Biochemist: The target is a CopG family transcriptional regulator, or possibly one domain of it: MGEQQKALVAQPRPKGGETEKITINLGPVDLGQIDLLVEEGFYSNRTDLIRTAIRNQLAIHAQAVSETVTRRALVLGLQHFSRQDLEAAQAAHQRLDIHVLGLASIASDVTPELALATIESIVVLGAFHASAAVKAALAGRIR

The starting minibinder is: SNMERQVERAKEEFARRVRQIHASYIALSGGEETEEARAEFIRDAERGHEAFIETLILILLANQ

Folding the sequences together gives this model.
């Protein structure tokens, strides 16, 4: 009983880089069915069943979320385009299609001329942050 | 489908949240942008994105 956690007093369990504990309440019907499966040898213990079920459900739903989002051809979240990004695209003779759900931003040091040379289309559900000059130049390409 | 409607609603809410965060940033900047204000704006948008992902996971779980 000499183990004392200095940083987080209430933690007698291993920390850092390890699992995190959650506490849930299950009803007696669910617990009874879980215990039956453990007693019959389908799972080693309650924790084994619960973790397996969670892992399976997360895997199923992670794939479905990815497929649903990718089907829309939108970048989820935040995209920032620096001057260097656009200069690289220009040097590579590439034109960008910006498709973002969330925030798309263009660095304030990007000129209207560079933006026009490198950005073919813009579809943003959310916010599009750019200088007024760049927004004006790209107005006909914003859908 | 019910799941597709919920996903679309969640996407619309996230987009609205980002627009609100961006509008607040513009109003607070007063036409002058600081690195600190921009960083806070990006962090707020990132928090919104994380919440949106959690919402998508919950929608998928609810439609099992």
């Amino acid at each position: 009983m000499g183990e004392q956690q200095k940083a987080l007093v209430a933690q007698p369990r291993p920390k850092g880089g390890e699992t995190e504990k959650i506490t849930i309440n299950l009803g007696p019907v669910d617990l009874g069915q879980i215990d039956l499966l453990v007693e019959e040898g389908f799972y080693s213990n309650r924790t084994d069943l619960i973790r397996t079920a969670i892992r399976n459900q997360l895997a199923i739903h992670a794939q479905a979320v990815s497929e649903t989002v990718t089907r829309r051809a939108l970048v989820l979240g935040l995209q920032h385009f620096s001057r260097q990004d656009l200069e690289a695209a220009q040097a590579a003779h590439q034109r960008l299609d910006i498709h973002v759900l969330g925030l798309a931003s263009i660095a304030s040091d990007v000129t209207p001329e560079l933006a026009l040379a490198t950005i073919e289309s813009i579809v943003v559900l959310g916010a599009f942050h750019a200088s007024a000059a760049v927004k004006a130049a790209l107005a006909g390409r914003i859908r | 489908s019910n799941m597709e409607r919920q996903v679309e609603r969640a996407k619309e809410e996230f987009a609205r949240r980002v627009r609100q965060i961006h509008a607040s940033y513009i109003a607070l900047s007063g036409g002058e942008e600081t690195e600190e204000a921009r960083a806070e704006f990006i962090r707020d948008a990132e928090r919104g994105h994380e919440a949106f992902i959690e919402t998508l996971i919950l929608i998928l779980l609810a439609n099992q």

Structural biologist: Every structure and binding outcome here is a computed prediction, with no experimental measurement behind it.

Biochemist: Suppose R43E is introduced into the binder. What happens to its predicted binding?

Structural biologist: Probably little change. The starting design has no reliable docking position, and Glu43, on the binder's second helix, finds no consistent partner on the target. The starting sequence remains the parent.

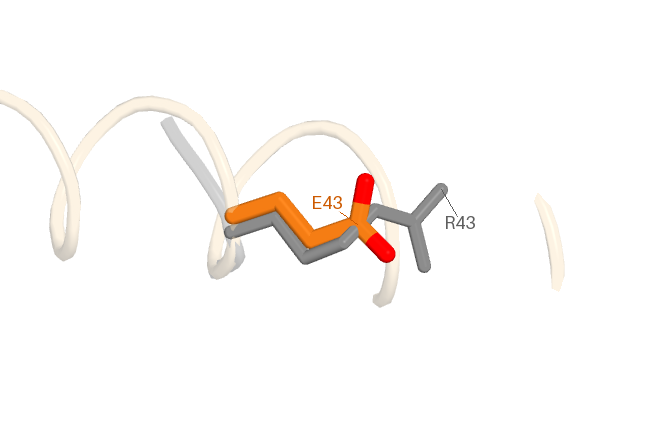
R43E, with no target residue near enough to draw; close-ups show old side chains gray, new ones orange and target residues blue. Dashes in these pictures mark polar contacts in a single prediction; the text goes by what most predictions agree on, which may be fewer bonds.

Biochemist: What's the verdict on V18M?

Structural biologist: Unfavourable, with weaker predicted binding. With either valine or methionine at this first-helix position the binder docks uncertainly, so contacts can't explain the drop. Val18 stays.

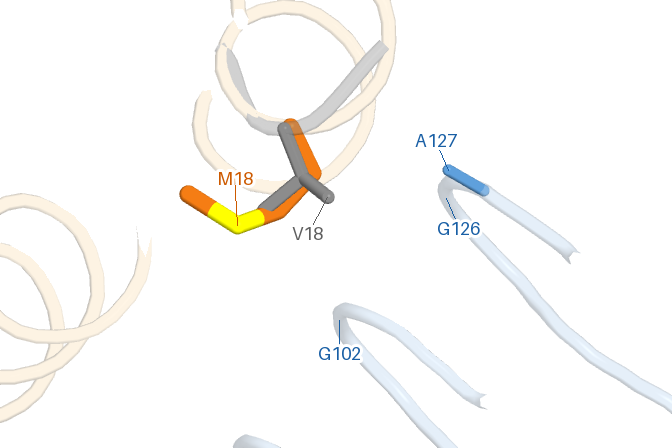
V18M beside target Gly102, Gly126 and Ala127.

Biochemist: Is the R38Y variant predicted to retain less affinity than the parent?

Structural biologist: No, it should hold far more. The binder now settles into a defined position, with Tyr38 on the second helix grazing target His80, Ser105 and His129. An aromatic ring may suit that polar patch better than a flexible cation, though such light contact hardly explains so large a gain. This becomes the parent.

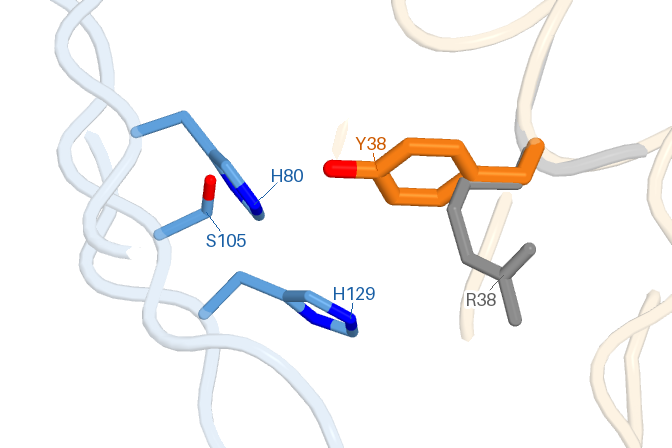
R38Y with target His80, Ser105 and His129.

Biochemist: What would K11F/A15G do?

Structural biologist: It would probably weaken binding severely. In the parent's first helix, Lys11 rests against target Leu101 and Ala15 against target Leu125; the variant no longer docks convincingly. Phenylalanine may be too bulky, while glycine removes a methyl group and tends to destabilize helices. Either could be responsible, and neither is kept.

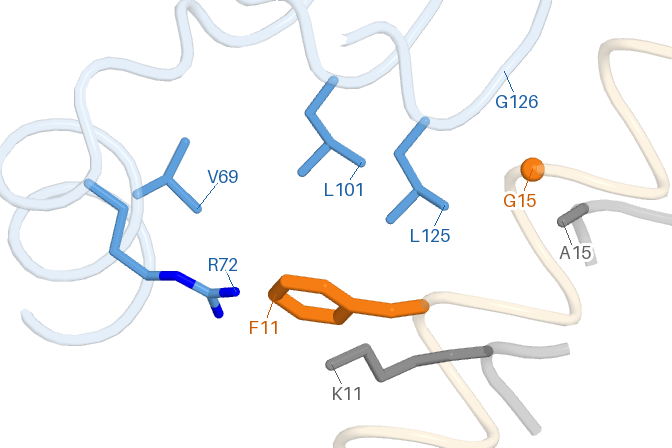
K11F/A15G near target Val69, Arg72, Leu101, Leu125 and Gly126.

Biochemist: What's the verdict on K11I?

Structural biologist: Favourable: predicted binding improves. Ile11 meets target Leu101 as lysine does, presumably offering a better hydrophobic match without the charge. The binder shifts, bringing its Phe14 and Phe52 onto target Leu76. Phe14 leaves target Gly77, and binder His49 loses a hydrogen bond to the Leu76 backbone. K11I is carried forward.

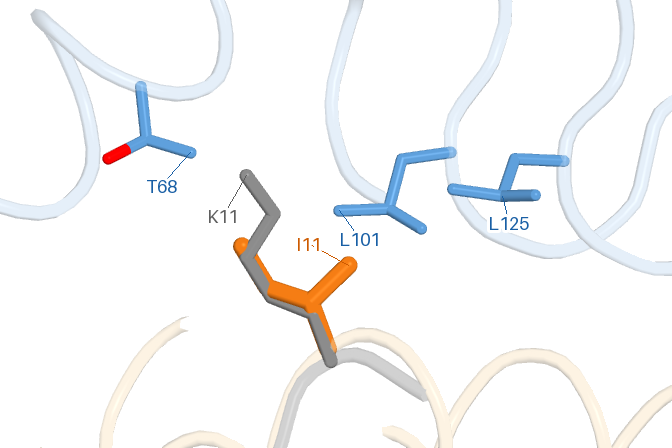
K11I with target Thr68, Leu101 and Leu125.

Biochemist: Does E32N lower the predicted affinity?

Structural biologist: No, it stays about the same. Position 32 lies in the loop between the binder's helices, where neither side chain holds a lasting contact with the target. The parent is unchanged.

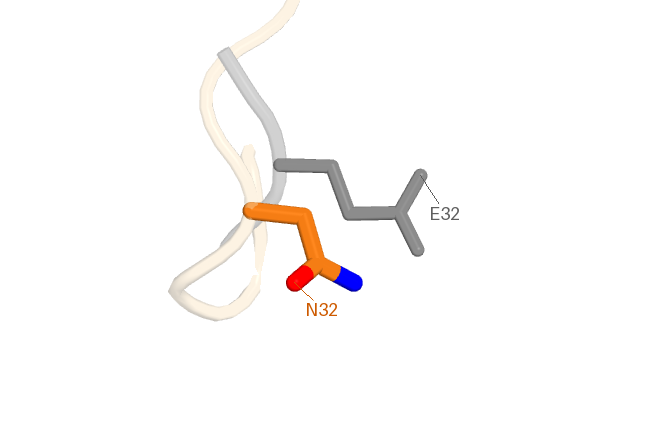
E32N, with no target residue close enough to show.

Biochemist: Suppose we put in Y38K. What happens?

Structural biologist: Binding would likely weaken. Tyrosine brushes target His80, Ser105 and His129, whereas lysine only brushes His80, and the binder moves. Together with the original arginine, this suggests the site prefers a ring to a long, positively charged chain. Tyr38 stays.

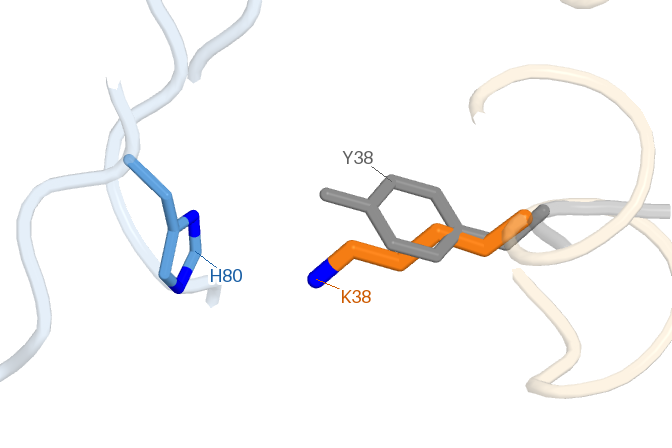
Y38K beside target His80.

Biochemist: How does V18M/H49L fare?

Structural biologist: Favourably, with stronger predicted binding. Binder Val18 lies against target Gly102, Leu103 and Ala127, while Met18 lies against Gly102 and Gly126. On the second helix, His49 covers target Leu76, Gly77 and Leu78, while Leu49 meets only Leu76, a natural hydrophobic partner. The binder shifts, and its Tyr38 gains a hydrogen bond to target Ser105.

V18M alone is unfavourable in the starting sequence, but that background differs, so neither mutation can claim the credit. Both enter the parent.

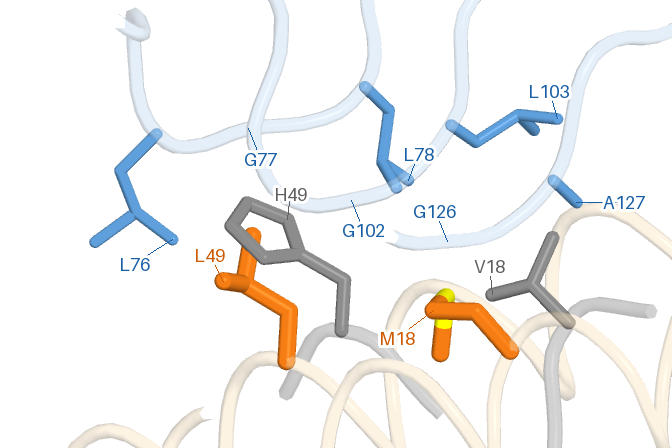
V18M/H49L among target Leu76, Gly77, Leu78, Gly102, Leu103, Gly126 and Ala127.

Biochemist: Is E8Y/L49H expected to retain less affinity than that parent?

Structural biologist: Yes, it is. Glu8, on the first helix, hydrogen-bonds to target Ser66 and the backbone of Glu67; Tyr8 only skims target Thr68. His49 again spans target Leu76, Gly77 and Leu78. As the binder moves, its Val7 reaches target Val65, but its Phe52 leaves target Leu101. The lost hydrogen bonds, the more polar residue at 49, or both could be the cost. Neither mutation is kept.

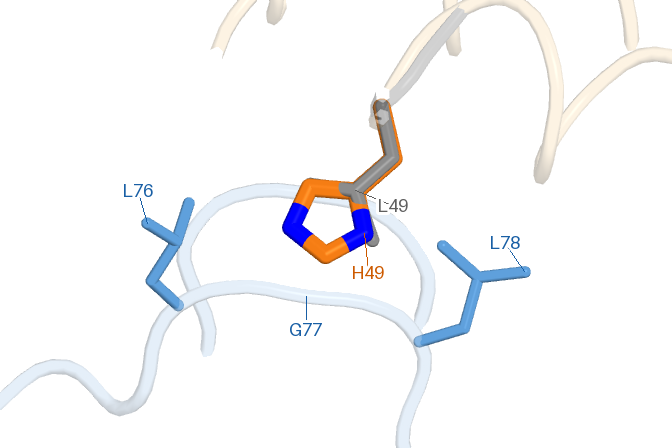
L49H with target Leu76, Gly77 and Leu78.

Biochemist: What would happen with M18D/A62E?

Structural biologist: Binding would probably fall sharply, and no dependable docking remains. Ala62, near the end of the second helix, has no regular target contact, whereas Met18 sits against target Gly102 and Gly126. Burying aspartate's charge there is the likelier problem, though the pair doesn't isolate it. The parent stands.

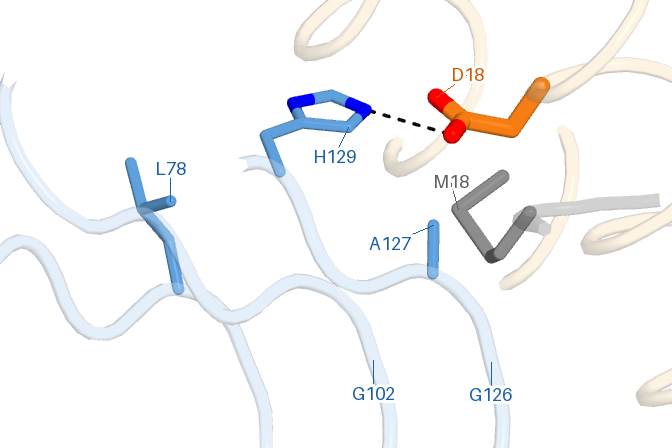
M18D near target Leu78, Gly102, Gly126, Ala127 and His129.

Biochemist: And the verdict on R19Y?

Structural biologist: Very unfavourable, with much weaker predicted binding. Arg19 on the first helix leans on target Gly126, and with tyrosine the binder loses its defined position. A rigid ring may not fit where a flexible chain can, although that single contact says little. Arg19 stays.

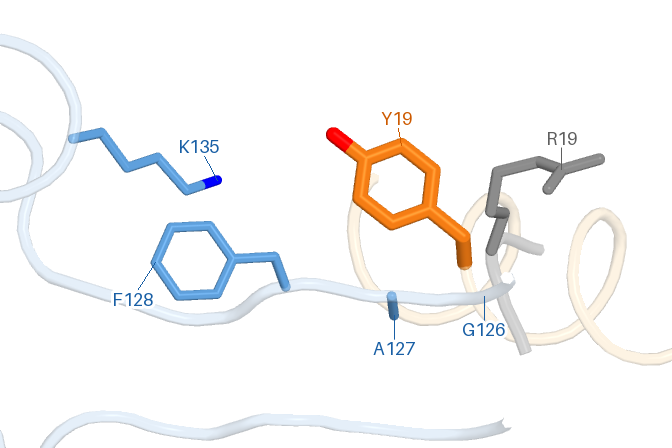
R19Y near target Gly126, Ala127, Phe128 and Lys135.

Biochemist: Does L60T retain less affinity in the model?

Structural biologist: No, roughly the same. Leu60, late in the second helix, nestles against target Leu58 and His61, while the smaller Thr60 just reaches target Ala62 and Val65. Binder Glu8 gains a salt bridge to target Arg72. Either that compensates or the leucine contributes little. We keep the parent.

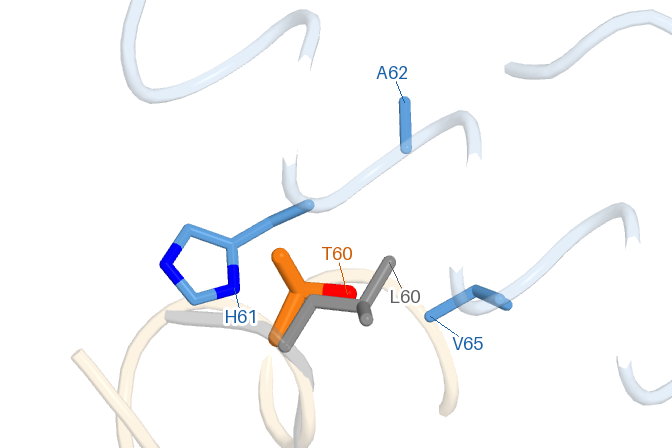
L60T with target His61, Ala62 and Val65.

Biochemist: Suppose the mutation is M18F.

Structural biologist: Binding would likely weaken a great deal. Phe18 keeps methionine's contacts with target Gly102 and Gly126 and adds Leu78 and Leu103. The binder shifts, its Glu8 forming a salt bridge with target Arg72, its Glu33 hydrogen-bonding to target His129 and its Leu56 meeting target Val65. Those gains don't explain the loss; perhaps the stiff ring forces a poorer overall fit. Met18 remains.

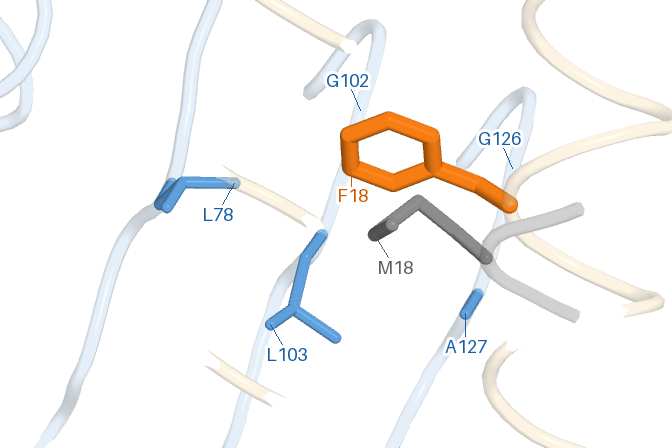
M18F among target Leu78, Gly102, Leu103, Gly126 and Ala127.

Biochemist: What's the verdict on F14L/L56V?

Structural biologist: Unfavourable: predicted binding drops. Phe14 on the first helix spans target Leu76, Leu101 and Gly102, but Leu14 reaches only Leu101. On the second helix, Leu56 grazes target Ala62, while Val56 sits against target Val65. The binder moves, its Phe52 losing target Leu101 and its Glu8 pairing with target Arg72. Thinner packing around the target's leucines is a plausible cause, but the mutations aren't separated. Both are dropped.

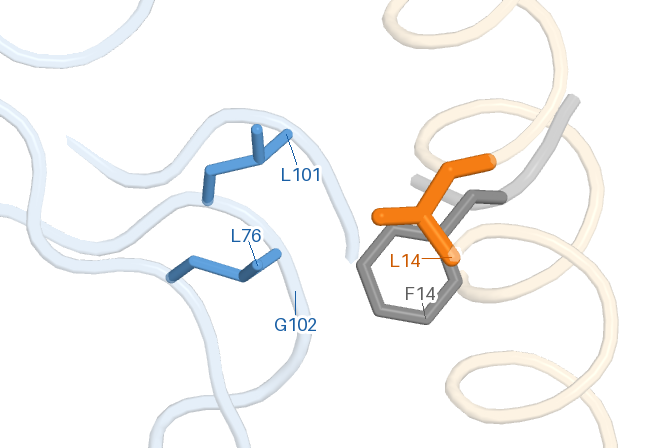
F14L with target Leu76, Leu101 and Gly102.

Biochemist: Is E4N/I53R predicted to hold less affinity than the parent?

Structural biologist: No, about as much. Near the binder's amino terminus, Glu4 skims target Val65 and Glu67, and Asn4 only Val65. On the second helix, Ile53 rests on target Ala59, while Arg53 lightly touches Ala59 and Leu76. Both positions seem tolerant, unless their effects cancel. The parent is retained.

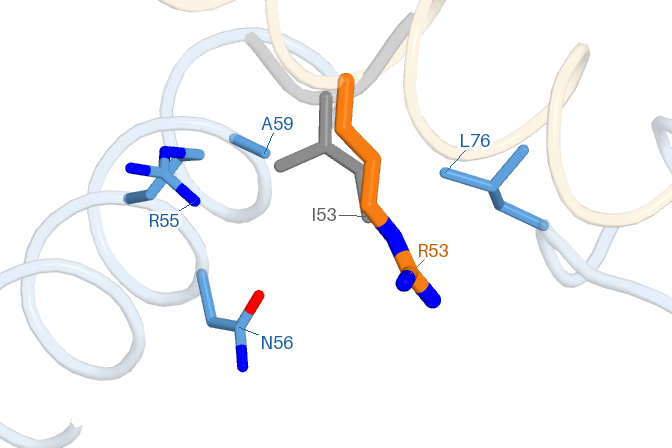
I53R near target Arg55, Asn56, Ala59 and Leu76.

Biochemist: What would I11L/E46K do?

Structural biologist: It would probably weaken binding. Leu11 meets target Leu101 just as Ile11 does. On the second helix, Glu46 lies against target Leu78, whereas Lys46 forms a salt bridge with target Glu20 and a hydrogen bond to the backbone of target Lys21. The binder shifts: its Glu50 meets target Thr23 and hydrogen-bonds to that backbone, and its Ile53 meets target Ile54. The new partners may draw it out of a better fit, but the altered shape at 11 could also matter. Neither mutation is kept.

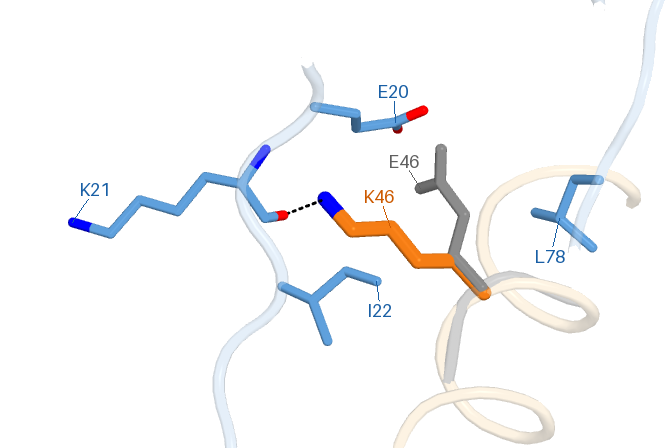
E46K with target Glu20, Lys21, Ile22 and Leu78.

Biochemist: How about the verdict on I42M?

Structural biologist: Neutral, with predicted binding essentially unchanged. Ile42 on the second helix only just reaches target Leu78 and Leu103. The longer methionine fits snugly against both, and binder Glu33 gains a hydrogen bond to target His129, yet neither brings an evident benefit. Ile42 stays.

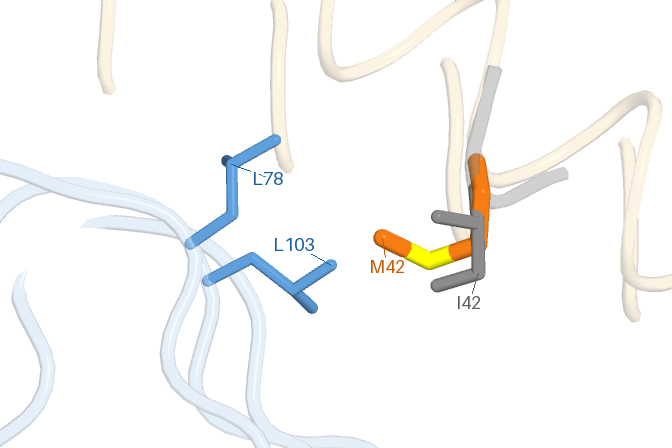
I42M beside target Leu78 and Leu103.

Biochemist: Does I57F retain less predicted affinity?

Structural biologist: No, much the same. Ile57 on the second helix lies along target Arg55, and phenylalanine adds contact with target Leu58. Extra bulk here seems tolerated without being rewarded, so the parent stands.

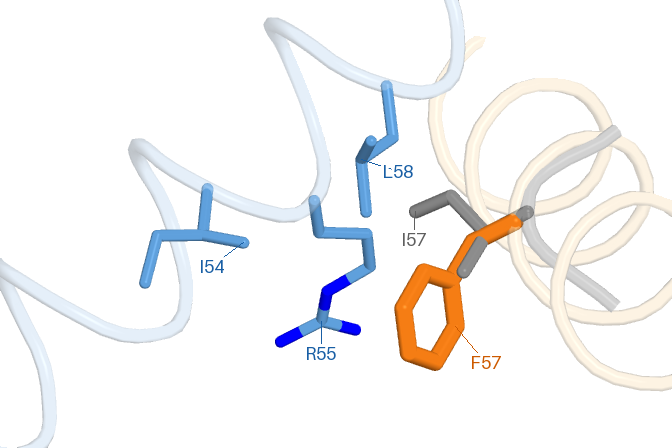
I57F near target Ile54, Arg55 and Leu58.

Biochemist: Which design comes out best overall?

Structural biologist: The one carrying K11I/V18M/R38Y/H49L, with a confidently modelled interface and far better predicted binding than the start. Its sequence is: SNMERQVERAIEEFARRMRQIHASYIALSGGEETEEAYAEFIRDAERGLEAFIETLILILLANQ

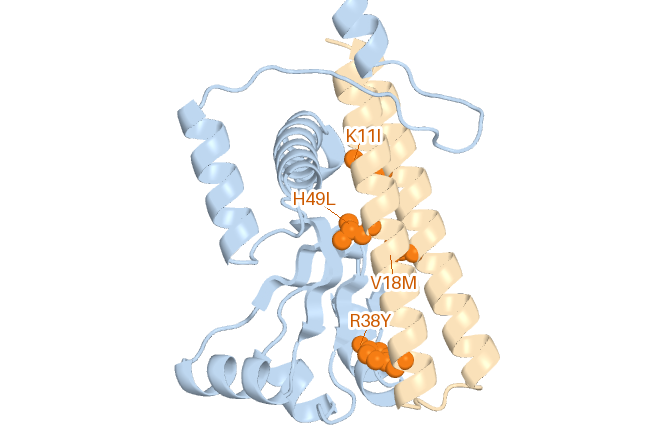
The final complex, with the target pale blue, the binder pale orange and side chains that differ from the start as orange spheres.

Biochemist: So what does this target want from a binder?

Structural biologist: The predictions favour hydrophobic side chains over the target's strand leucines. Binder Ile11, Phe14, Leu49 and Phe52 cover target Leu76 and Leu101. Binder Ala15 meets target Leu125, Phe41 meets Leu103, and Ala45 and Glu46 meet Leu78. Isoleucine outdoes lysine at 11, but several of these positions are only changed in pairs or not at all.

Against target Gly102 and Gly126, they favour flexible chains, with binder Met18 on both and Arg19 on Gly126. Polar contacts complete the interface: binder Tyr38 hydrogen-bonds to target Ser105, Glu8 to Ser66 and the Glu67 backbone, and His22 to His129, which binder Tyr25 also leans on. Binder positions 4, 32, 42, 53, 57 and 60 appear more forgiving.

The predictions argue against phenylalanine at 18, tyrosine at 19 and lysine or arginine at 38. Less certainly, they warn against aspartate at 18, a large ring at 11, glycine at 15, a smaller residue at 14 and losing Glu8's hydrogen bonds. Extra contacts alone don't reliably improve predicted binding on this surface.